The target is a bacterial cytidine deaminase, an enzyme that converts cytidine to uridine.

Target sequence: MPLEPLTSDDLELIEAAKAEISRLYLEDRHQIGAAVRTRSGQVYAAVHLDAYVRPVSVCAETIAIGKAVSEGERGGAVDIETIVAVRHPKPNEALRDLRVVSPCGSCRELISDYGPRARVIVSDGERLAKLPIADLLPRKYLRPRT

Starting binder, an 80-residue minibinder: AWKIIIKWIKKKIKKKIKKILKKIIKILDKINEKFLKNTLKITKKLKKNKNKKLTKKTKKINRKITKIIWKIIIKLEKIA

Computed backbone of the complex, before any changes:
Amino acid sequence: MPLEPLTSDDLELIEAAKAEISRLYLEDRHQIGAAVRTRSGQVYAAVHLDAYVRPVSVCAETIAIGKAVSEGERGGAVDIETIVAVRHPKPNEALRDLRVVSPCGSCRELISDYGPRARVIVSDGERLAKLPIADLLPRKYLRPRT
Amino acid sequence: AWKIIIKWIKKKIKKKIKKILKKIIKILDKINEKFLKNTLKITKKLKKNKNKKLTKKTKKINRKITKIIWKIIIKLEKIA
């Protein structure tokens, strides 16, 4: 599936995710930052939670989406426009860049449920681009409607 | 011997052309990245001045230009 170019709004979203994890980075506790823009134009950013009981850990994307829901998107349900996650380097890493990372499988499911037309910012190895969430979850299970 | 030399020269020329194309793609990537960063700077200033119409117009123009650059990059990558 073809990738799409970034816009200046996408750069702004990446900077929001970078700013959040740069502010809140803590080794072994907070390493991933995420930012979501909803169809209303509002931006919500969060960092991941690393738990001592590892399956309890929570992705940054999940918390950012949760902030969008909890902080009350006016006029209706949350509908994700664009989402991005970035990884902060550990202290012992030689490369100090904050890097865009792809969402994990559980976050792909959540993004799709809260934004079927959402775009996800990713790296293709050579440059940043974005693609529809549907391309990250082909033939996704959809709950039947009554 | 003559045909071998011509085949070798064609191979060398193709390698050189591919190197040039890869350099051009890198330059276009840099131009696009700088263009998006400059657009973001301009739109942030326009937002501070509360000029909503010019902000939207600037973003629209920049999206069109970015799409053109992107199409060129993709075509060049297919050739290289």

The target site combines an N-terminal loop (Leu3 to Thr7), the helix that follows (Ser8 to Glu15), and a loop and strand from Glu126 to Ala129. The binder meets it with two helices, using residues between positions 29 and 77. All structures and outcomes here come from computation, and no affinity has been measured. Each step alters the baseline, meaning the best design so far.

## Step 1: K59R

The K59R variant is predicted to bind less tightly than the baseline. Binder Lys59, on helix 2, packs against target Asp9 and forms a salt bridge with it. Arginine does the same, and binder Asn62 gains a hydrogen bond to the backbone of target Ser8, so the contacts do not explain the decline. Lys59 stays.

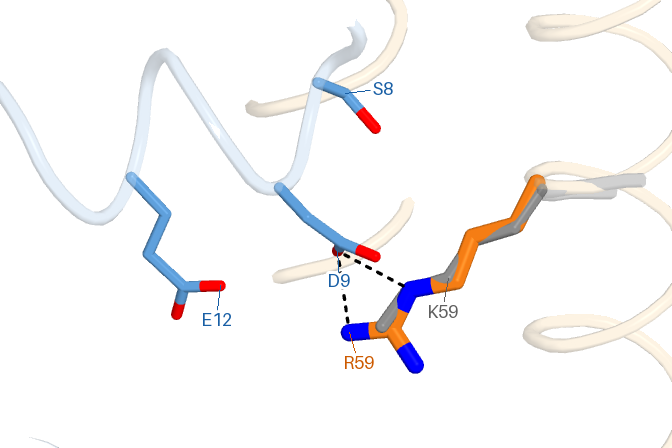
K59R beside target Ser8, Asp9 and Glu12, with the old side chain gray, the new one orange and target residues blue. Throughout, dashed lines are the polar contacts of just the one model drawn; the text goes by what most predictions agree on, which may be fewer bonds.

## Step 2: E77K

Where E77K is made, predicted affinity falls sharply. Binder Glu77, on helix 2, pairs with target Arg127, although it also lies near the like-charged Glu126. With lysine, the binder cannot be placed reliably. The likely cause is trading attraction to Arg127 for repulsion, and Glu77 stays.

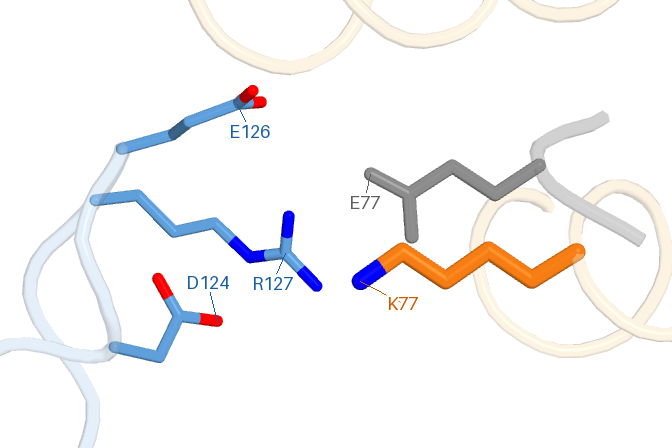
E77K with target Asp124, Glu126 and Arg127.

## Step 3: L40A

For the L40A variant, computed binding strength shrinks. Binder Leu40, on helix 1, rests against target Leu11 and Glu12. Alanine is probably too short to cover that surface, and the variant's position becomes uncertain. Leu40 is kept.

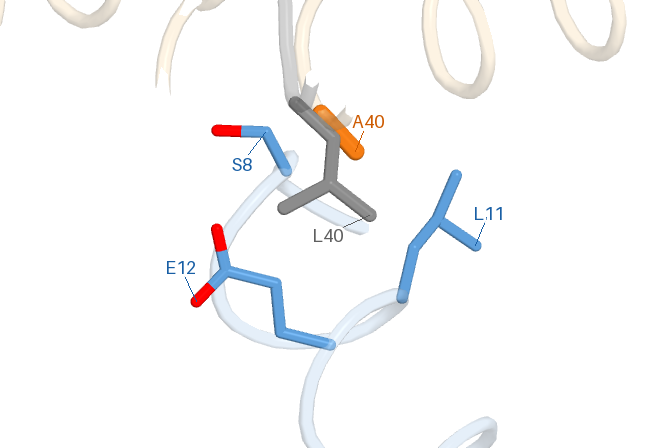
L40A with target Ser8, Leu11 and Glu12.

## Step 4: N32Y

The N32Y variant is modelled to engage the target more strongly than the baseline does. Binder Asn32, on helix 1, makes no lasting contact. Tyrosine reaches target Pro5 and hydrogen-bonds to the backbone of Leu6 and Leu128. Its ring and hydroxyl plausibly let it grip both segments of the site, and this variant becomes the baseline.

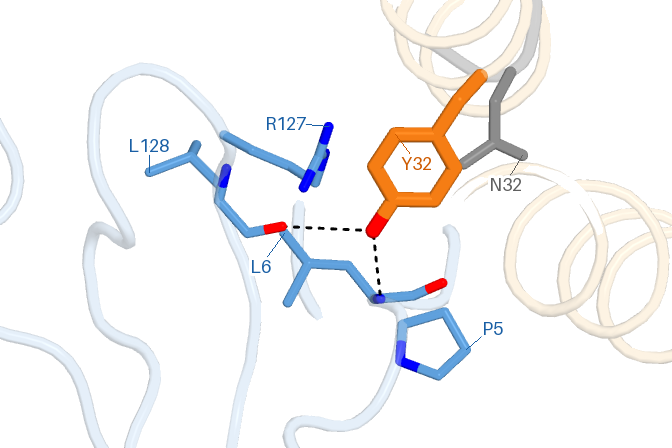
N32Y with target Pro5, Leu6, Arg127 and Leu128.

## Step 5: L36E, R63M, E77S

Under L36E, R63M and E77S together, the predicted interaction is strongly disfavoured. In the baseline, binder Leu36 on helix 1 covers target Leu6, Thr7 and Leu11, Arg63 on helix 2 leans on Thr7, and Glu77 pairs with Arg127. No dependable arrangement emerges for the variant. Charge on a nonpolar patch and a lost salt bridge could both matter, but cannot be separated. All three are dropped.

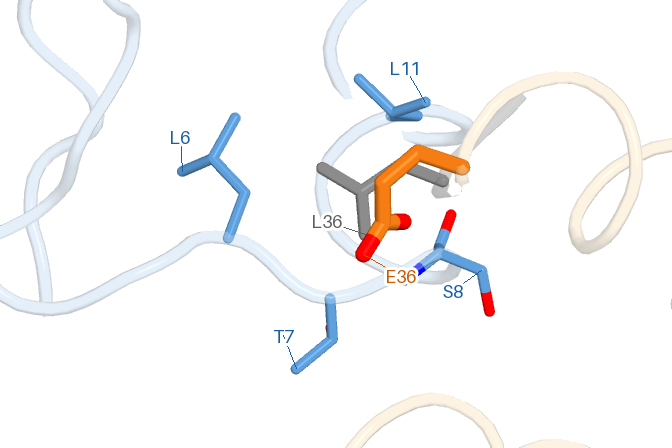
L36E laid onto the earlier design's pose, with target Leu6, Thr7, Ser8 and Leu11.

## Step 6: K67E

The K67E variant is expected to bind about as tightly as the baseline. Position 67, on binder helix 2, only grazes target Pro5 with either side chain. Its charge seems to matter little, and the baseline keeps lysine.

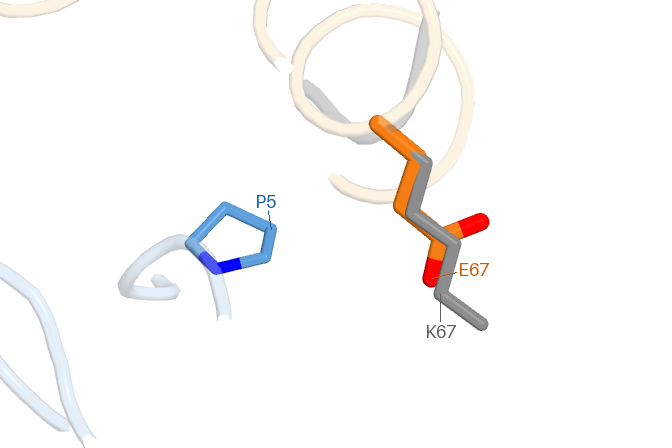
K67E with target Pro5.

## Step 7: K59S

Where K59S is made, modelled affinity drops steeply. Binder Lys59's packing and salt bridge with target Asp9 disappear, and serine merely brushes Ser8. Reach and positive charge both appear useful here, although step 1 suggests they are not sufficient. Lysine remains.

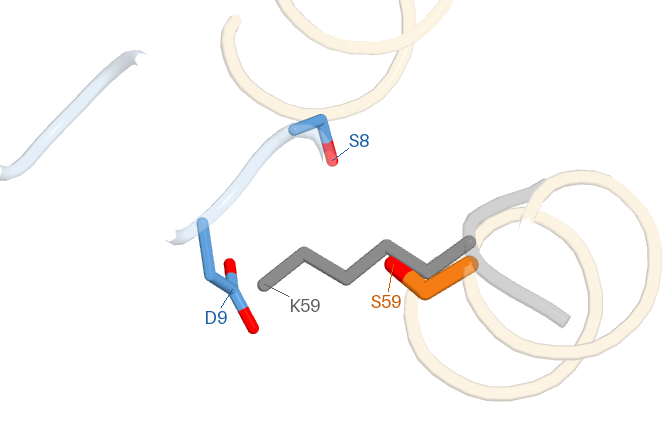
K59S with target Ser8 and Asp9.

## Step 8: T39H

For T39H, predicted binding strength shrinks greatly. Binder Thr39, on helix 1, sits against target Ser8. Histidine keeps that contact and adds a hydrogen bond, so the contacts alone do not account for the loss. The larger ring may fit poorly, and Thr39 stays.

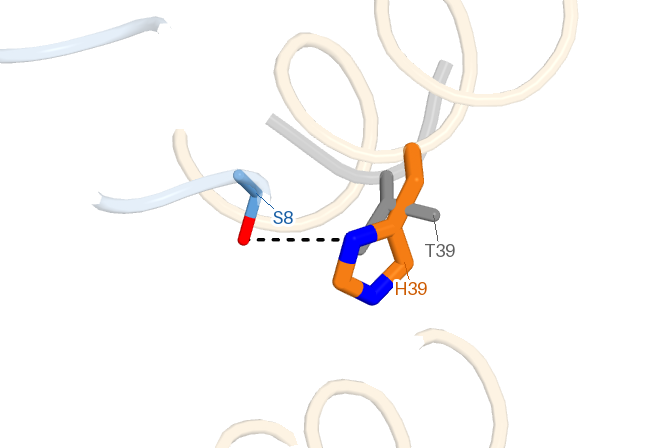
T39H with target Ser8.

## Step 9: D29N, K37R, K44I

The variant with D29N, K37R and K44I is computed to engage the target about as strongly as the baseline. All three lie on binder helix 1. Asn29 touches target Arg127 without Asp29's salt bridge, Arg37 skims Leu11 as lysine does, and Ile44 gives up Lys44's salt bridge to Glu15. These charge pairs may contribute little, or the effects may offset one another. The baseline is unchanged.

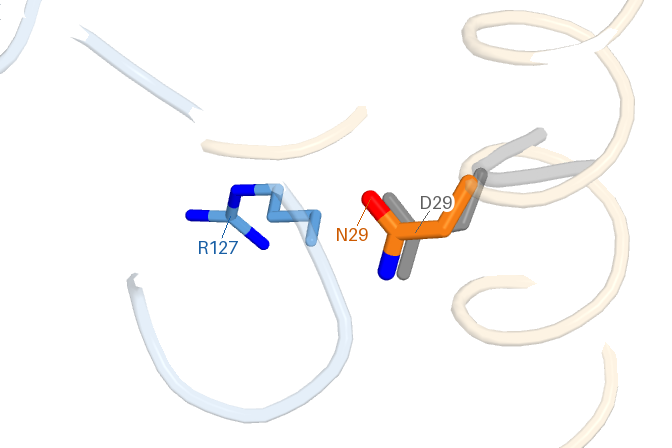
D29N with target Arg127.

## Step 10: Y32W

Under Y32W, the modelled interaction is heavily disfavoured. Binder Tyr32 contacts target Pro5 and the backbone of Leu6 and Leu128, whereas the tryptophan variant has no well-defined placement. Its broad, rigid double ring may not fit between the two target segments. Tyrosine is retained.

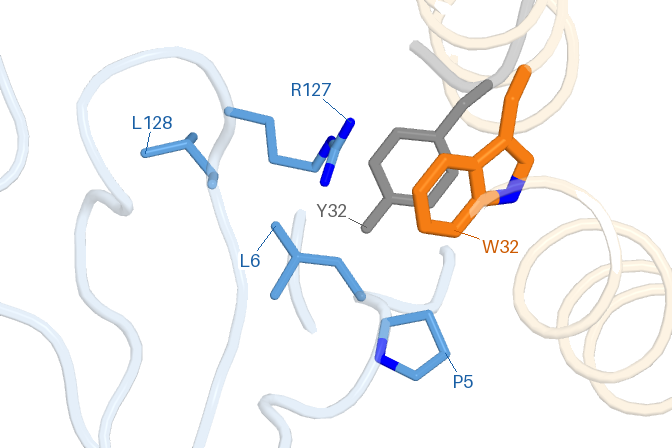
Y32W with target Pro5, Leu6, Arg127 and Leu128.

## Step 11: T66D

The T66D variant is predicted to bind far less tightly than the baseline. Binder Thr66, on helix 2, lightly touches target Pro5 and Leu6. With aspartate, the docking becomes unreliable, perhaps because a carboxylate sheds water at high cost beside nonpolar residues. Thr66 stays.

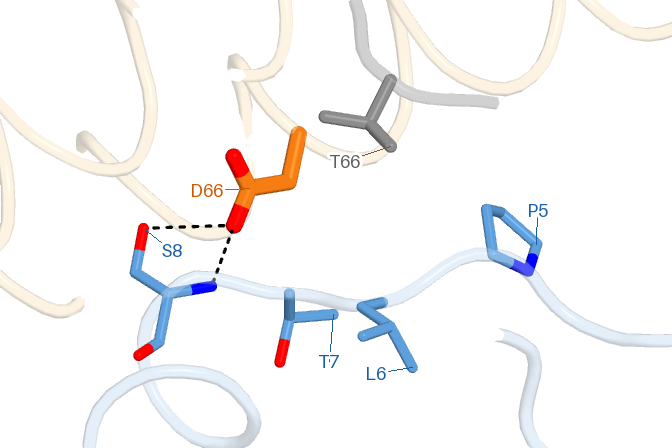
T66D with target Pro5, Leu6, Thr7 and Ser8.

## Step 12: E77R

Where E77R is made, computed affinity slips. Binder Glu77's salt bridge gives way to a positive charge close to target Arg127. As with lysine in step 2, repulsion is the likely explanation, though this loss is smaller. Glutamate is kept.

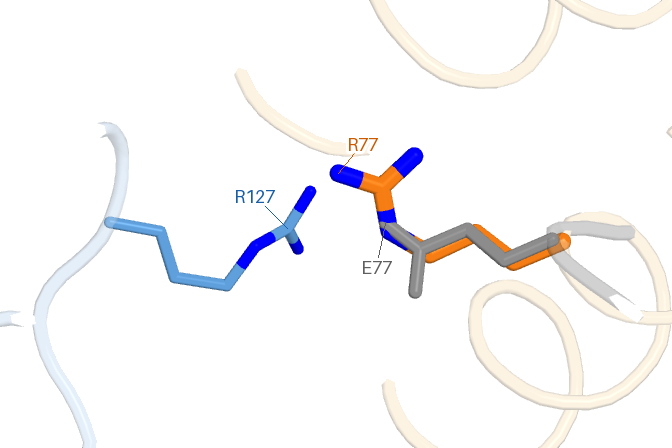
E77R with target Arg127.

## Step 13: L36Y, K59R, T66P

For L36Y, K59R and T66P combined, expected binding strength shrinks markedly. The substitutions replace binder side chains facing target Leu6, Thr7 and Leu11 (Leu36), Asp9 (Lys59), and Pro5 and Leu6 (Thr66), and the resulting complex is uncertain. K59R is already unfavourable alone, tyrosine may crowd its patch, and proline tends to disrupt helices. Their shares are unknown, and none is adopted.

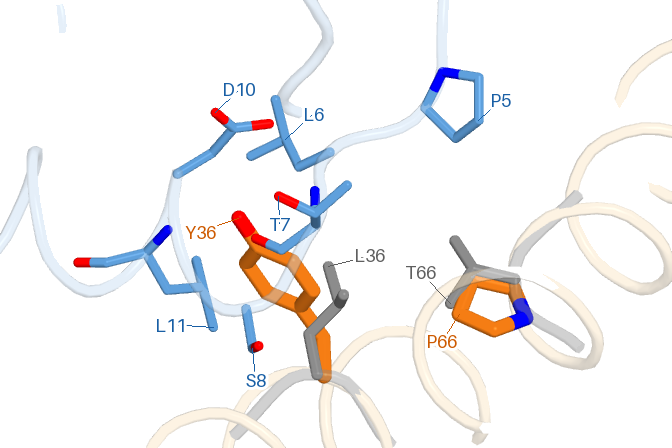
L36Y and T66P laid onto the earlier design's pose, with target Pro5, Leu6, Thr7, Ser8, Asp10 and Leu11.

## Step 14: K59E, T66I, E77Y

The variant with K59E, T66I and E77Y is modelled to engage the target much more weakly than the baseline. It removes the binder's charged partners for target Asp9 and Arg127, enlarges the side chain by Pro5, and yields no trustworthy placement. Glu59 might also repel Asp9, but no single cause is isolated. The baseline stands.

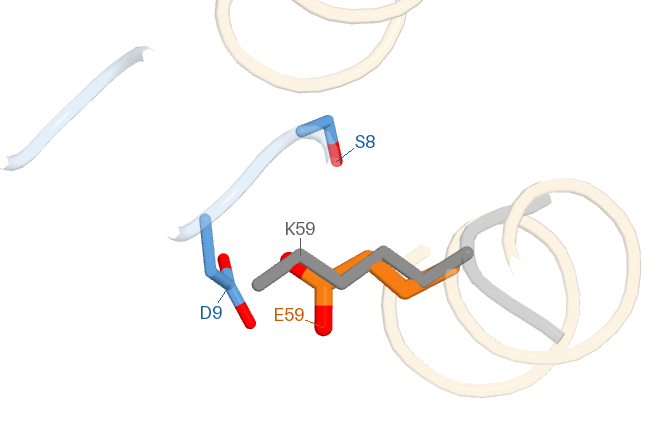
K59E laid onto the earlier design's pose, with target Ser8 and Asp9.

## Step 15: L40Q

Under L40Q, the predicted interaction is disfavoured. Glutamine keeps binder Leu40's contact with target Glu12 and adds a hydrogen bond to Glu15, but loses Leu11. Binder Lys59 also stops packing against Asp9. Together with step 3, this suggests that nonpolar coverage of Leu11 matters, and Leu40 remains.

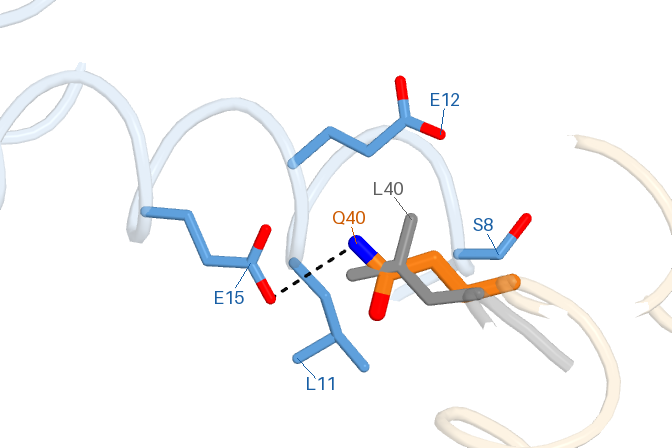
L40Q with target Ser8, Leu11, Glu12 and Glu15.

## Step 16: I73T

The I73T variant is computed to bind about as tightly as the baseline. On binder helix 2, isoleucine and threonine both make only glancing contact with target Arg127, while binder Lys37 gains packing against Leu11. Position 73 appears peripheral, and isoleucine is kept.

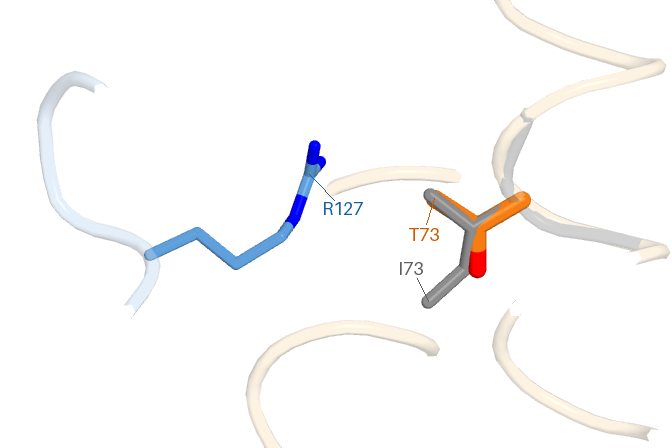
I73T with target Arg127.

## Step 17: L40I, K67H, E77D

Where L40I, K67H and E77D are made, predicted affinity falls a long way, and the binder's placement is left in doubt. Isoleucine branches differently from leucine at target Leu11 and Glu12, histidine replaces a marginal contact with Pro5, and aspartate has less reach than glutamate toward Arg127. Shape and length may matter even when chemistry is conserved, but the effects are entangled. All three are discarded.

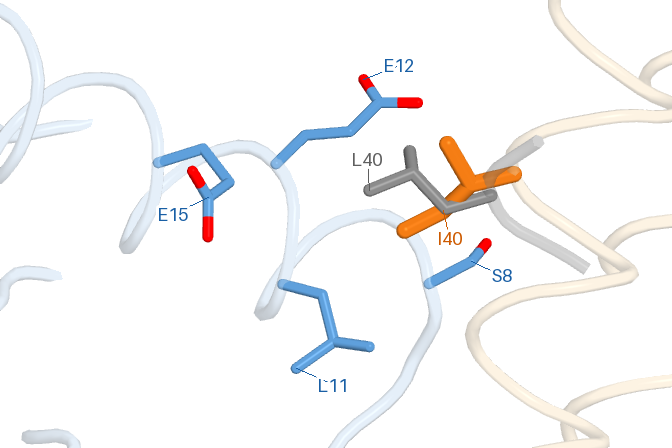
L40I with target Ser8, Leu11, Glu12 and Glu15.

## Step 18: D29N, Y32R, K47R

For D29N, Y32R and K47R together, modelled binding strength grows. On binder helix 1, Asn29 only brushes target Arg127, losing the salt bridge. Arg32 gives up tyrosine's packing and backbone hydrogen bonds and sits near the like-charged Arg127, while Arg47 preserves lysine's salt bridge to Glu12. These contacts do not explain the gain, and no one substitution can be credited. All three enter the baseline.

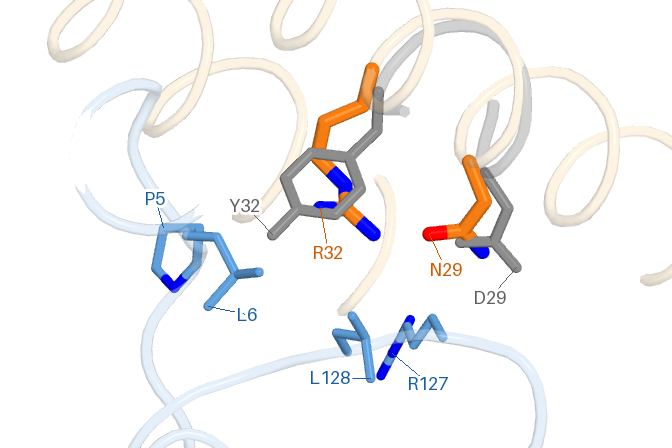
Y32R and D29N with target Pro5, Leu6, Arg127 and Leu128.

## Step 19: N62S

The N62S variant is predicted to engage the target more strongly than the baseline does. Binder Asn62, on helix 2, grazes target Thr7 and Ser8, whereas serine makes no persistent contact. The smaller side chain might let the helix settle closer, though the contacts do not show this. The substitution is carried forward.

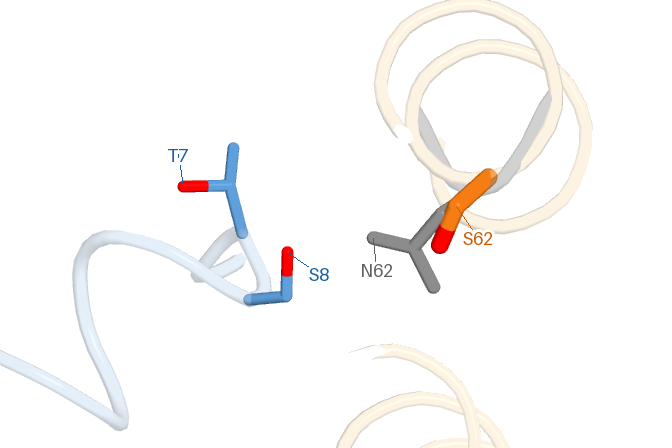
N62S with target Thr7 and Ser8.

## The resulting design

The best design overall carries D29N, N32R, K47R and N62S. Its modelled interface is well defined, and it is predicted to bind far more strongly than the starting binder.

Final sequence: AWKIIIKWIKKKIKKKIKKILKKIIKILNKIREKFLKNTLKITKKLRKNKNKKLTKKTKKISRKITKIIWKIIIKLEKIA

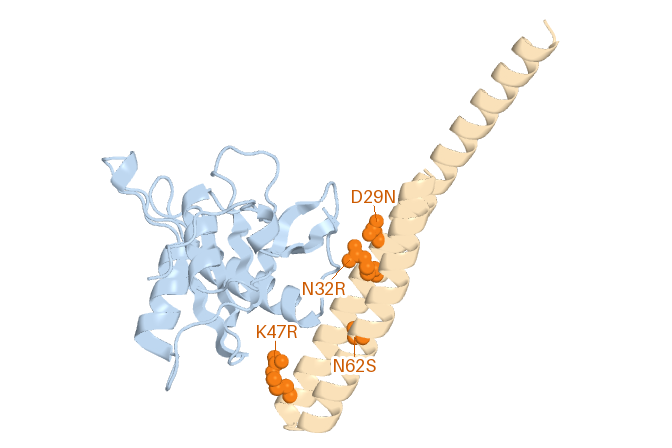
The whole final complex, with the target pale blue, the binder pale orange and side chains that differ from the start as orange spheres.

## What this target wants

The predictions favor nonpolar packing flanked by complementary charges. Binder Leu36 and Leu40 cover the patch around target Leu11, with compact threonines at 39 and 66 against Ser8 and Pro5, and Arg63 against Thr7. Binder Trp70 spans target Leu3 to Pro5, Arg127 and Ala129, and hydrogen-bonds to the Leu3 backbone, although its contribution is untested.

Among the charge pairs, the clearest preferences are binder Lys59 for target Asp9 and binder Glu77 for Arg127. Binder Lys44 and Arg47 also pair with Glu15 and Glu12. Small serine is favored at 62, while 67 and 73 tolerate the substitutions tried singly. Position 32 benefits from tyrosine over asparagine, and arginine there is supported only alongside Asn29 and Arg47.

The predictions argue against alanine or glutamine at 40, histidine at 39, tryptophan at 32, aspartate at 66, serine or arginine at 59, and positive charge at 77. An added hydrogen bond does not by itself make a design better.